Interviewer: The target is a C2 domain-containing protein from an uncultured Caudovirales phage: MADVEKLHYKIGLSGTYWDKKPIYSILVNDQVKETRQIDTASDEVFFVEFDCEVLEGPCTLKIRLENKENPDTVTDDTTEEFVILKDMLLNIESVEIDEIDLGNLLFTAKFIGDDPSRPVLDKCKHLGWNGAWTLEFTSPFYIWLLENI

The starting antibody Fv is: VH: EVQLLESGGGVVQPGGSLRLSCAASGFTLSDYTMNWVRQAPGRGLEWVSAIRDQNGRTYYADSVKGRFTISRDNSKNTLYLQMNSLRAEDTAVYYCAKMVLAGSSEYSLNAIDYWGQGTLVTVSS VL: DIVMTQSPLSLPVTPGEPASISCRSSQSLLNKYGKYNLDWYLQKPGQSPQLLIYLASKRASGVPDRFSGSGSGTDFTLKISRVEAEDVGVYYCMQSKRARLTFGQGTRLEIK

Folding the sequences together gives this model.
Amino acid sequence: MADVEKLHYKIGLSGTYWDKKPIYSILVNDQVKETRQIDTASDEVFFVEFDCEVLEGPCTLKIRLENKENPDTVTDDTTEEFVILKDMLLNIESVEIDEIDLGNLLFTAKFIGDDPSRPVLDKCKHLGWNGAWTLEFTSPFYIWLLENI
Amino acid sequence: EVQLLESGGGVVQPGGSLRLSCAASGFTLSDYTMNWVRQAPGRGLEWVSAIRDQNGRTYYADSVKGRFTISRDNSKNTLYLQMNSLRAEDTAVYYCAKMVLAGSSEYSLNAIDYWGQGTLVTVSS
Amino acid sequence: DIVMTQSPLSLPVTPGEPASISCRSSQSLLNKYGKYNLDWYLQKPGQSPQLLIYLASKRASGVPDRFSGSGSGTDFTLKISRVEAEDVGVYYCMQSKRARLTFGQGTRLEIK
């Protein structure tokens, strides 16, 4: 009989933007828990909290940027250097599960863009194109935590 | 799957013209800075031209400026190089090259991450 | 234009031994974000170039950890800790700080 574990998530996010505000999604085991357009000021941190049950075994937490388009990045066209003047980013500031701040464990996540020509980024906390930041963990969570700290 | 497929190479006399094409698949071409890079037989890599992702601004090596024109057709997801007034020293394999530009924590990431197979241009009398 | 100078131009290596390739730019490659826009490519015989290292020191996807890049300012180095037969080809450094990209002359790595 598979055991169910109820976990409490607290995720700190911010959006960098100059015009269009980022839309993000949060998924646990590929089930959408929230999709919202950021309503805070640029670079202002806000928190998303929810409970979610997971079956014992492999789990994923995904955070997605949904609505980035090419004009949301503005580059300097007056010089020969490649310089970004303005950008849209979704920033992952913190992740807590059951009141434990994951800290450096977040750097085990991978960011995979929806566009397969984009590089897969390790240790990425600033999402600059549409795609999924994916953290893999296991349930029971405290066993996974002990094995990785 | 990302692919860049060049075509349009061939043999042409000095002073002639050719139009190279690069069909892109697996990504939207206009989202990236695209380049032409050439390699003369037995020689190293030489950058030829670029077109910027956002504003479509074009850049040319001094050796081709005024003779070559880079362009794109976004509806066909295709990059072009119009080569006029060709010279013997233009003989080379021409590569279509996709640049990684912009991004999250790696601002100004400008490496070329995908290259086509190349198309040979031979300018001889 | 930024001139890129590689050395050596020819590098015969015994399998299993280390190899080192130097690249020097005529100007600093430091960008406004504190990174160096210096990339390394390998062109294996009969193939198109492939990206090995970007931002001076970061390995591209699928590149073995025996390849490493280092350097700052105008002086950069590609190292292969133990050369394997599949590493044969021509290595190019490239600056990507300016839109007018420039390559080094290439270093031909061969098994002796």
């Amino acid at each position: 009989m598979a055991d169910v574990e109820k976990l409490h998530y607290k995720i700190g996010l911010s959006g960098t933007y100059w015009d269009k505000k980022p839309i993000y999604s949060i998924l646990v085991n590929d089930q959408v828990k929230e999709t919202r357009q950021i309503d805070t000021a640029s670079d202002e941190v806000f928190f998303v909290e929810f409970d979610c049950e997971v079956l014992e075994g492999p789990c994923t937490l995904k955070i997605r940027l949904e609505n980035k388009e090419n004009p949301d990045t503005v580059t300097d066209d007056t010089t020969e250097e490649f310089v970004i003047l303005k950008d849209m980013l979704l920033n992952i500031e913190s992740v807590e599960i059951d009141e434990i701040d994951l800290g450096n464990l977040l750097f085990t996540a991978k960011f995979i863009g929806d566009d397969p020509s984009r590089p897969v980024l390790d240790k990425c906390k600033h999402l600059g194109w549409n795609g999924a930041w994916t953290l893999e963990f296991t349930s029971p969570f405290y066993i996974w935590l002990l094995e990785n700290i | 799957e990302v692919q860049l497929l060049e075509s349009g190479g061939g043999v042409v006399q000095p002073g002639g013209s050719l139009r190279l094409s690069c069909a892109a698949s697996g990504f939207t071409l206009s989202d990236y800075t695209m380049n032409w890079v050439r390699q003369a037989p037995g020689r190293g890599l030489e950058w030829v031209s670029a077109i910027r992702d956002q504003n479509g601004r074009t850049y040319y090596a001094d050796s081709v400026k005024g003779r070559f024109t880079i362009s794109r057709d976004n509806s066909k997801n295709t990059l072009y190089l119009q080569m006029n007034s060709l010279r013997a020293e233009d003989t080379a394999v021409y590569y279509c090259a996709k640049m990684v530009l912009a991004g999250s924590s790696e601002y100004s990431l400008n490496a070329i991450d995908y290259w086509g197979q190349g198309t040979l241009v031979t300018v001889s009398s | 234009d930024i001139v890129m100078t590689q050395s050596p131009l020819s590098l015969p290596v015994t399998p299993g031994e280390p190899a080192s390739i130097s690249c020097r730019s005529s100007q600093s490659l430091l960008n406004k974000y504190g990174k160096y826009n210096l990339d390394w490519y390998l062109q294996k015989p009969g193939q198109s170039p492939q990206l090995l290292i970007y931002l001076a020191s970061k390995r591209a996807s699928g590149v073995p950890d025996r390849f490493s890049g280092s350097g700052s300012g105008t002086d950069f180095t590609l190292k292969i800790s133990r050369v394997e037969a599949e590493d044969v080809g021509v290595y190019y450094c490239m600056q990507s700080k300016r839109a007018r990209l420039t390559f080094g002359q290439g270093t031909r790595l061969e098994i002796k």

Where do they meet?

Designer: Mainly along two target loops, the acidic stretch from Asn70 to Ile84 and the region from Asp115 to Trp129. H: and L: mark the antibody's heavy and light chains, each numbered sequentially; unprefixed residues are the target's. Every structure and binding effect here is computed, not measured.

Interviewer: H:Leu101 hydrogen-bonds to Arg118 through its backbone. Hypothetically, would H:p.Leu101Phe make binding worse or better?

Designer: Better, by prediction, so it becomes the running best. The ring packs against Thr75 and Phe82, and that nonpolar contact probably outweighs the lost bond.

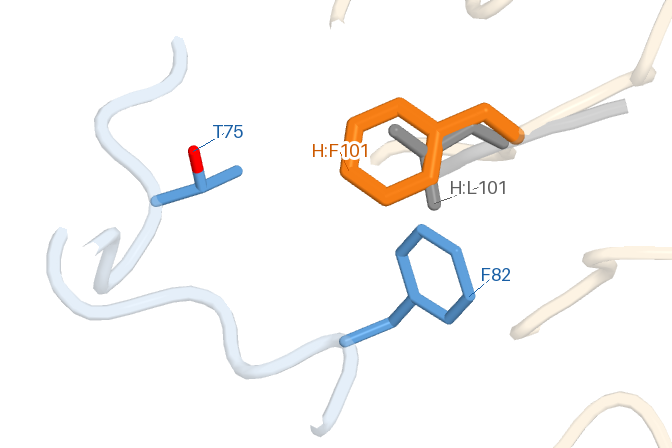
H:p.Leu101Phe with Thr75 and Phe82, showing the old side chain in gray, the new in orange and target residues in blue. In every panel, a dashed line is a polar contact in that particular model; the text counts only contacts that most of the models share.

Interviewer: H:Asp31 bonds to Asn70, H:Asn110 touches Phe82, and L:Arg100 salt-bridges Glu80. Would ordering H:p.Asp31Arg + H:p.Asn110Val + L:p.Arg100Tyr give me a better binder?

Designer: No, a worse one is predicted. All three still touch their partners, but the hydrogen bond and salt bridge vanish, either of which could explain it.

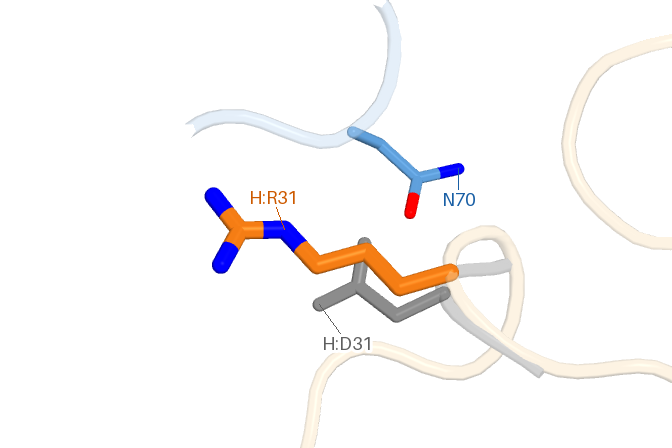
H:p.Asp31Arg with Asn70.

Interviewer: H:Gln54 bonds to Asn70, Thr73 and Thr75, H:Asn55 to Asp77, and L:Ala99 to Glu80's backbone. Which way, if any, would H:p.Gln54Lys + H:p.Asn55Ser + L:p.Ala99Val move binding?

Designer: Upward in the model, and all three stay. H:Lys54 bonds to Asn70 and lies against both threonines, H:Ser55 adds a backbone bond to Asp77, and L:Val99 adds packing on Glu80. A closer fit and positive charge plausibly suit this acidic loop, though the credit is shared.

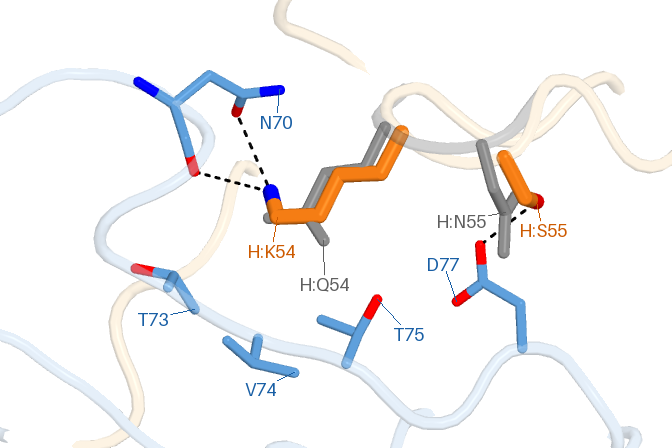
H:p.Gln54Lys + H:p.Asn55Ser with Asn70, Thr73, Thr75 and Asp77.

Interviewer: H:Ser55 holds Asp77, and H:Arg57 bonds to the backbone of Asp77 and Thr78. True or false: H:p.Ser55Asp + H:p.Arg57Ile would boost affinity.

Designer: False; predicted affinity goes down. H:Asp55 puts negative charge beside Asp77, H:Ile57 merely packs there, and H:Arg52 loses its salt bridge to it. Repulsion and lost bonds probably both contribute.

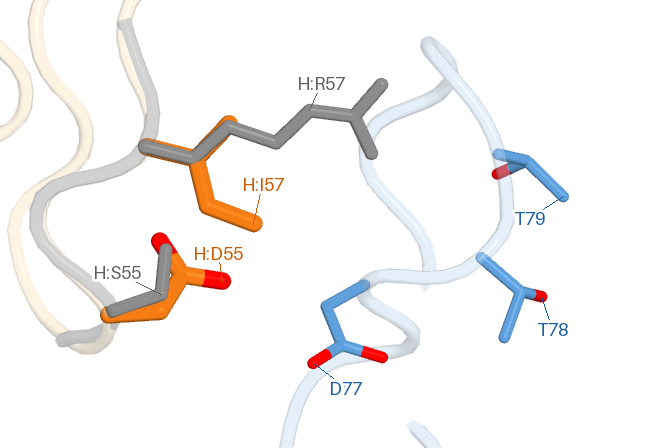
H:p.Ser55Asp + H:p.Arg57Ile with Asp77, Thr78 and Thr79.

Interviewer: H:Tyr59 bonds to Asp77's backbone, and H:Gly103's backbone to Lys68. True or false: H:p.Tyr59Asn + H:p.Gly103Arg strengthens binding.

Designer: False; modelled binding gets much weaker. H:Asn59 makes no lasting contact, probably being too short. H:Arg103 reaches Asn70 and Thr73, while H:Lys54 loses contacts there, so the two may compete.

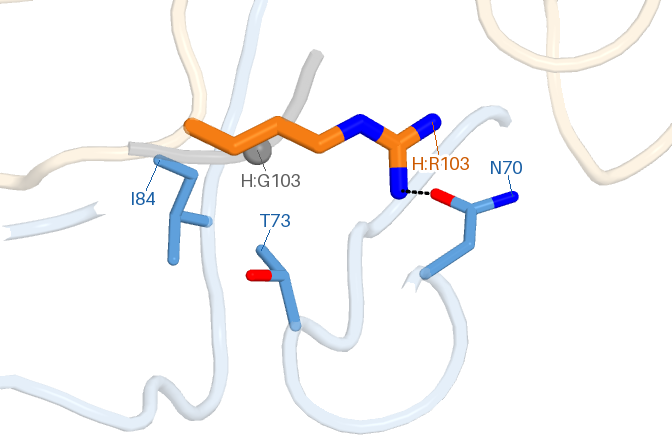
H:p.Gly103Arg with Asn70, Thr73 and Ile84.

Interviewer: H:Tyr59 still holds Asp77, H:Tyr107 contacts Leu121, Cys124 and His126, and L:Tyr54 grazes Leu121. Would H:p.Tyr59Ser + H:p.Tyr107Ile + L:p.Tyr54Trp be worse or better?

Designer: Far worse, as computed. L:Trp54 gains Arg118 and Pro119, but H:Ser59 loses touch and H:Ile107 keeps only Leu121. The heavy-chain tyrosines' reach and hydrogen bonds are probably missed.

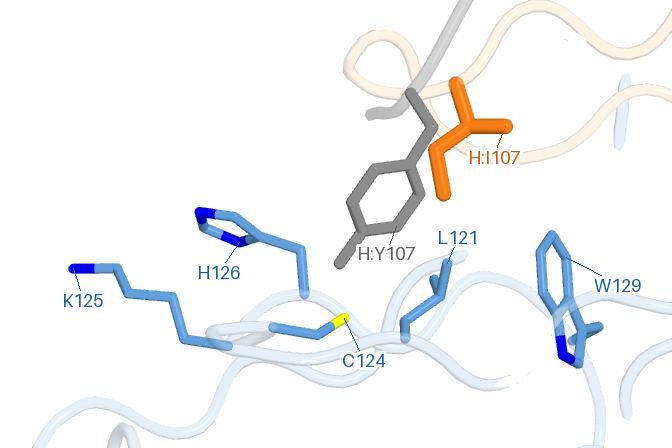
H:p.Tyr107Ile with Leu121, Cys124, His126 and Trp129.

Interviewer: H:Tyr32 bonds to Asp115, Ser117 and Arg118, while L:Ser96 brushes Phe82. Would ordering H:p.Tyr32Phe + L:p.Ser96Phe give me a better binder?

Designer: No, a much worse one is expected. H:Phe32 still packs on Arg118 but loses those bonds, and L:Phe96 gains nothing. I suspect the missing hydroxyl, though the added light-chain bulk may matter.

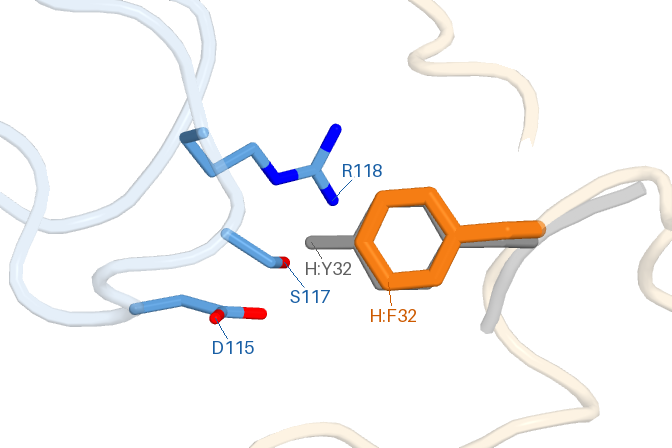
H:p.Tyr32Phe with Asp115, Ser117 and Arg118.

Interviewer: H:Leu109 grazes Pro119, and H:Asp113 grazes Ser117 and Pro119. In what direction would H:p.Leu109Ile + H:p.Asp113Asn move binding?

Designer: Upward, the prediction says, giving a new running best. H:Ile109 stays peripheral, while H:Asn113 bonds to Ser117's backbone. An amide can donate a hydrogen bond where a carboxylate cannot, which may explain the gain.

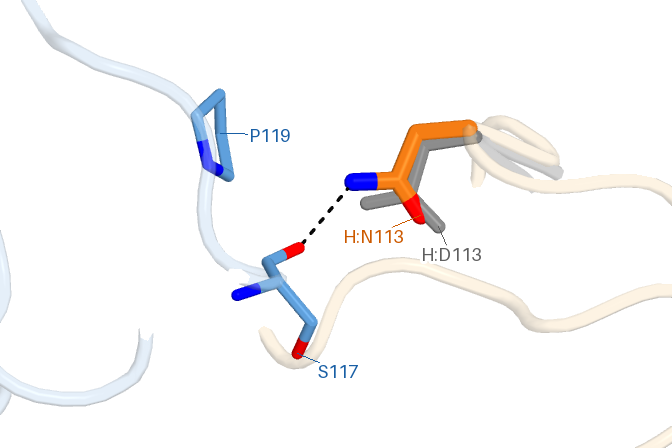
H:p.Asp113Asn with Ser117 and Pro119.

Interviewer: H:Ser55 bonds to Asp77, L:Lys32 skims Val83, and L:Arg98 skims Glu80 through Phe82. True or false: H:p.Ser55Asn + L:p.Lys32Arg + L:p.Arg98Leu would raise affinity.

Designer: False; computed affinity stays about level, so the running best stands. L:Arg32 salt-bridges Glu81 and L:Leu98 packs against it, but H:Asn55 forms no bonds to Asp77. Gains and losses may cancel.

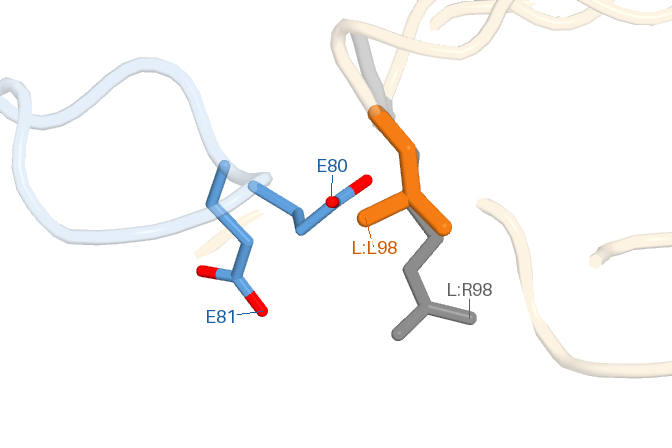
L:p.Arg98Leu with Glu80 and Glu81.

Interviewer: H:Tyr59 bonds to Asp77, H:Ile109 brushes Pro119 and Leu121, and L:Lys97 rests on Glu81. True or false: H:p.Tyr59Met + H:p.Ile109Phe + L:p.Lys97Leu strengthens binding.

Designer: False; predicted binding weakens. H:Met59 packs on Glu80 and H:Phe109 on Pro119, while L:Leu97 makes only glancing contact. Packing apparently fails to replace the tyrosine's bond or the lysine's charge near Glu81.

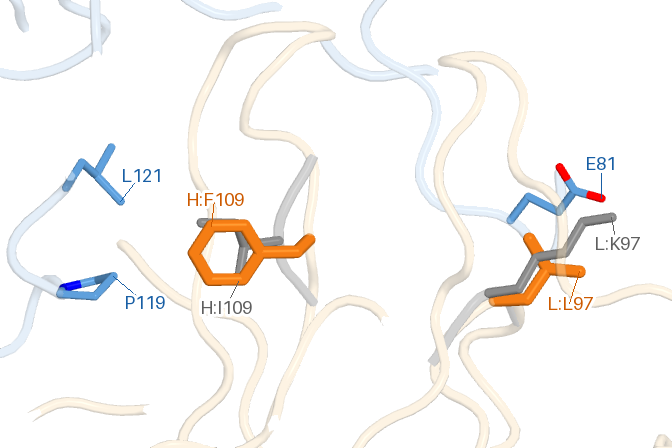
H:p.Ile109Phe + L:p.Lys97Leu with Glu81, Pro119 and Leu121.

Interviewer: H:Asp31 now only grazes Asn70. Hypothetically, would H:p.Asp31Glu make binding worse or better?

Designer: Neither, in the model, so it is not kept. The longer side chain packs on Asn70 but sits near Asp115, whose like charge may offset that contact.

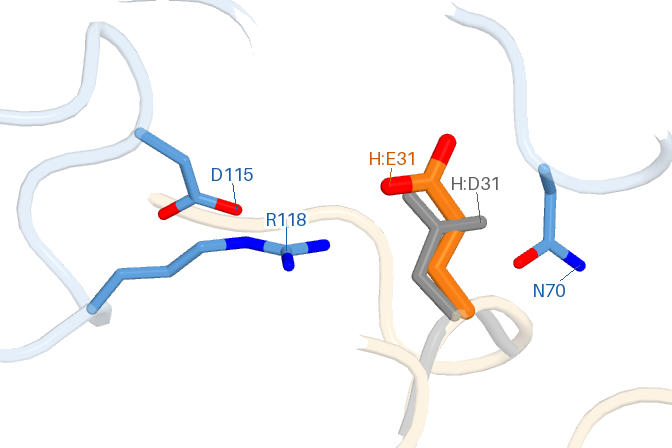
H:p.Asp31Glu with Asn70, Asp115 and Arg118.

Interviewer: H:Arg57 bonds to Asp77 and Thr78, H:Asn113 to Ser117, and L:Ser96 brushes Phe82. Would ordering H:p.Arg57Thr + H:p.Asn113Tyr + L:p.Ser96Leu give me a better binder?

Designer: No, the prediction is far worse. H:Thr57 hardly reaches Asp77, H:Tyr113 only packs on Ser117, and L:Leu96 stays marginal. Losing bonds to both loops' backbones is the likely cost.

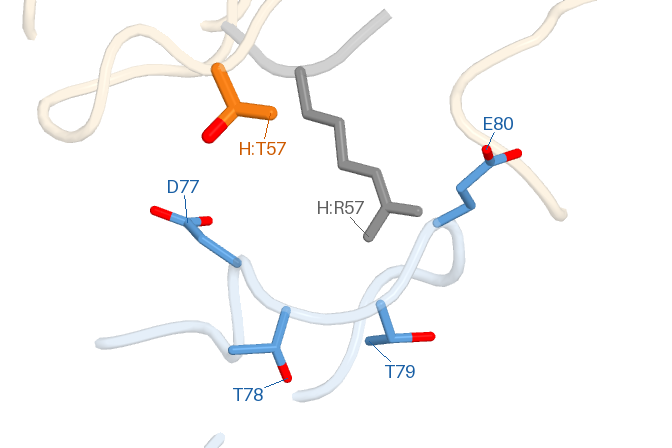
H:p.Arg57Thr with Asp77, Thr78, Thr79 and Glu80.

Interviewer: H:Ser30 skims Asn70, H:Asn110 touches Phe82, and H:Asn113 bonds to Ser117. Which way would H:p.Ser30Asp + H:p.Asn110Val + H:p.Asn113Asp move binding?

Designer: Sharply downward, as modelled. H:Asp30 and H:Val110 keep similar contacts, but H:Asp113 loses the bond, and H:Ser55 and H:Arg57 each lose one too. Extra negative charge probably suits this acidic target poorly, though this variant cannot separate the causes.

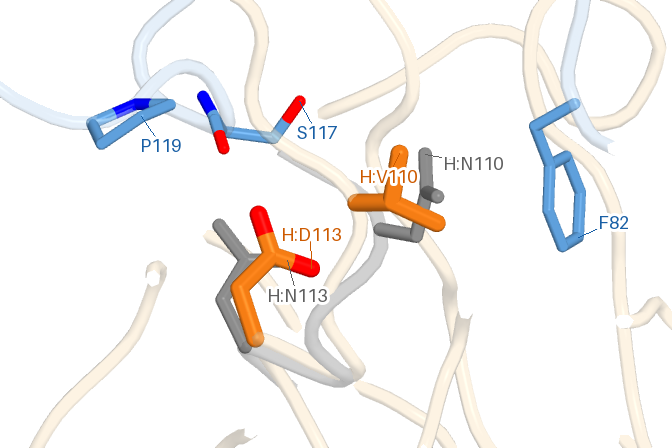
H:p.Asn110Val + H:p.Asn113Asp with Phe82, Ser117 and Pro119.

Interviewer: H:Gly103 now grazes Lys68, Ile84, Asp87 and Gly128, L:Lys32 grazes Val83, and L:Ser96 grazes Phe82. True or false: H:p.Gly103Arg + L:p.Lys32Gln + L:p.Ser96Ile would boost affinity.

Designer: True, predicted affinity goes up, and all three stay. L:Gln32 packs on Val83 and Ile84 and bonds to Ile84's backbone, while L:Ile96 remains marginal. H:Arg103 lies against Leu89 this time, clear of Asn70, and H:Tyr59 is intact. The earlier drop with this arginine may therefore reflect its placement or the missing tyrosine.

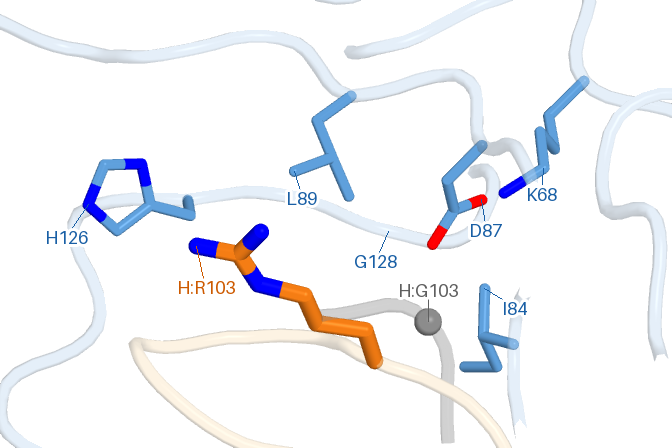
H:p.Gly103Arg with Lys68, Ile84, Asp87, Leu89, His126 and Gly128.

Interviewer: Which design is best overall?

Designer: That last variant, predicted to bind far better than the start, with a confidently modelled interface. It carries H:p.Gln54Lys + H:p.Asn55Ser + H:p.Leu101Phe + H:p.Gly103Arg + H:p.Leu109Ile + H:p.Asp113Asn + L:p.Lys32Gln + L:p.Ser96Ile + L:p.Ala99Val.

Its sequence is: VH: EVQLLESGGGVVQPGGSLRLSCAASGFTLSDYTMNWVRQAPGRGLEWVSAIRDKSGRTYYADSVKGRFTISRDNSKNTLYLQMNSLRAEDTAVYYCAKMVFARSSEYSINAINYWGQGTLVTVSS VL: DIVMTQSPLSLPVTPGEPASISCRSSQSLLNQYGKYNLDWYLQKPGQSPQLLIYLASKRASGVPDRFSGSGSGTDFTLKISRVEAEDVGVYYCMQIKRVRLTFGQGTRLEIK

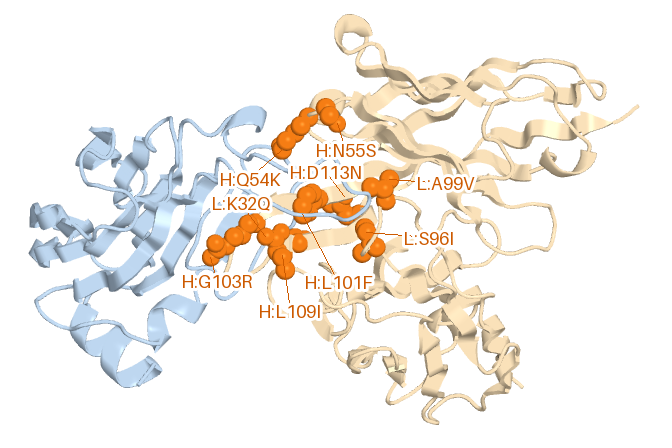
The final complex, with the target pale blue, the binder pale orange and side chains that differ from the start as orange spheres.

Interviewer: What does this target want from a binder?

Designer: Along the acidic loop, the predictions favor positive charges and hydrogen-bond donors: H:Lys54 at Asn70, L:Arg100 at Glu80, and H:Arg52, H:Ser55, H:Arg57 and H:Tyr59 around Asp77. The nonpolar patch from Phe82 to Ile84 suits aromatic H:Phe101, flanked by L:Val99 and L:Gln32. On the other loop, they favor the hydroxyl of H:Tyr32 at Asp115 and Arg118, and the amide of H:Asn113 at Ser117.

They disfavor adding acidic residues near Asp77 or Ser117, and trading hydrogen bonds at H:32, H:57, H:59 or H:113 for packing alone. Most mutations come in groups, so the evidence for a single side chain is clearest at H:Phe101.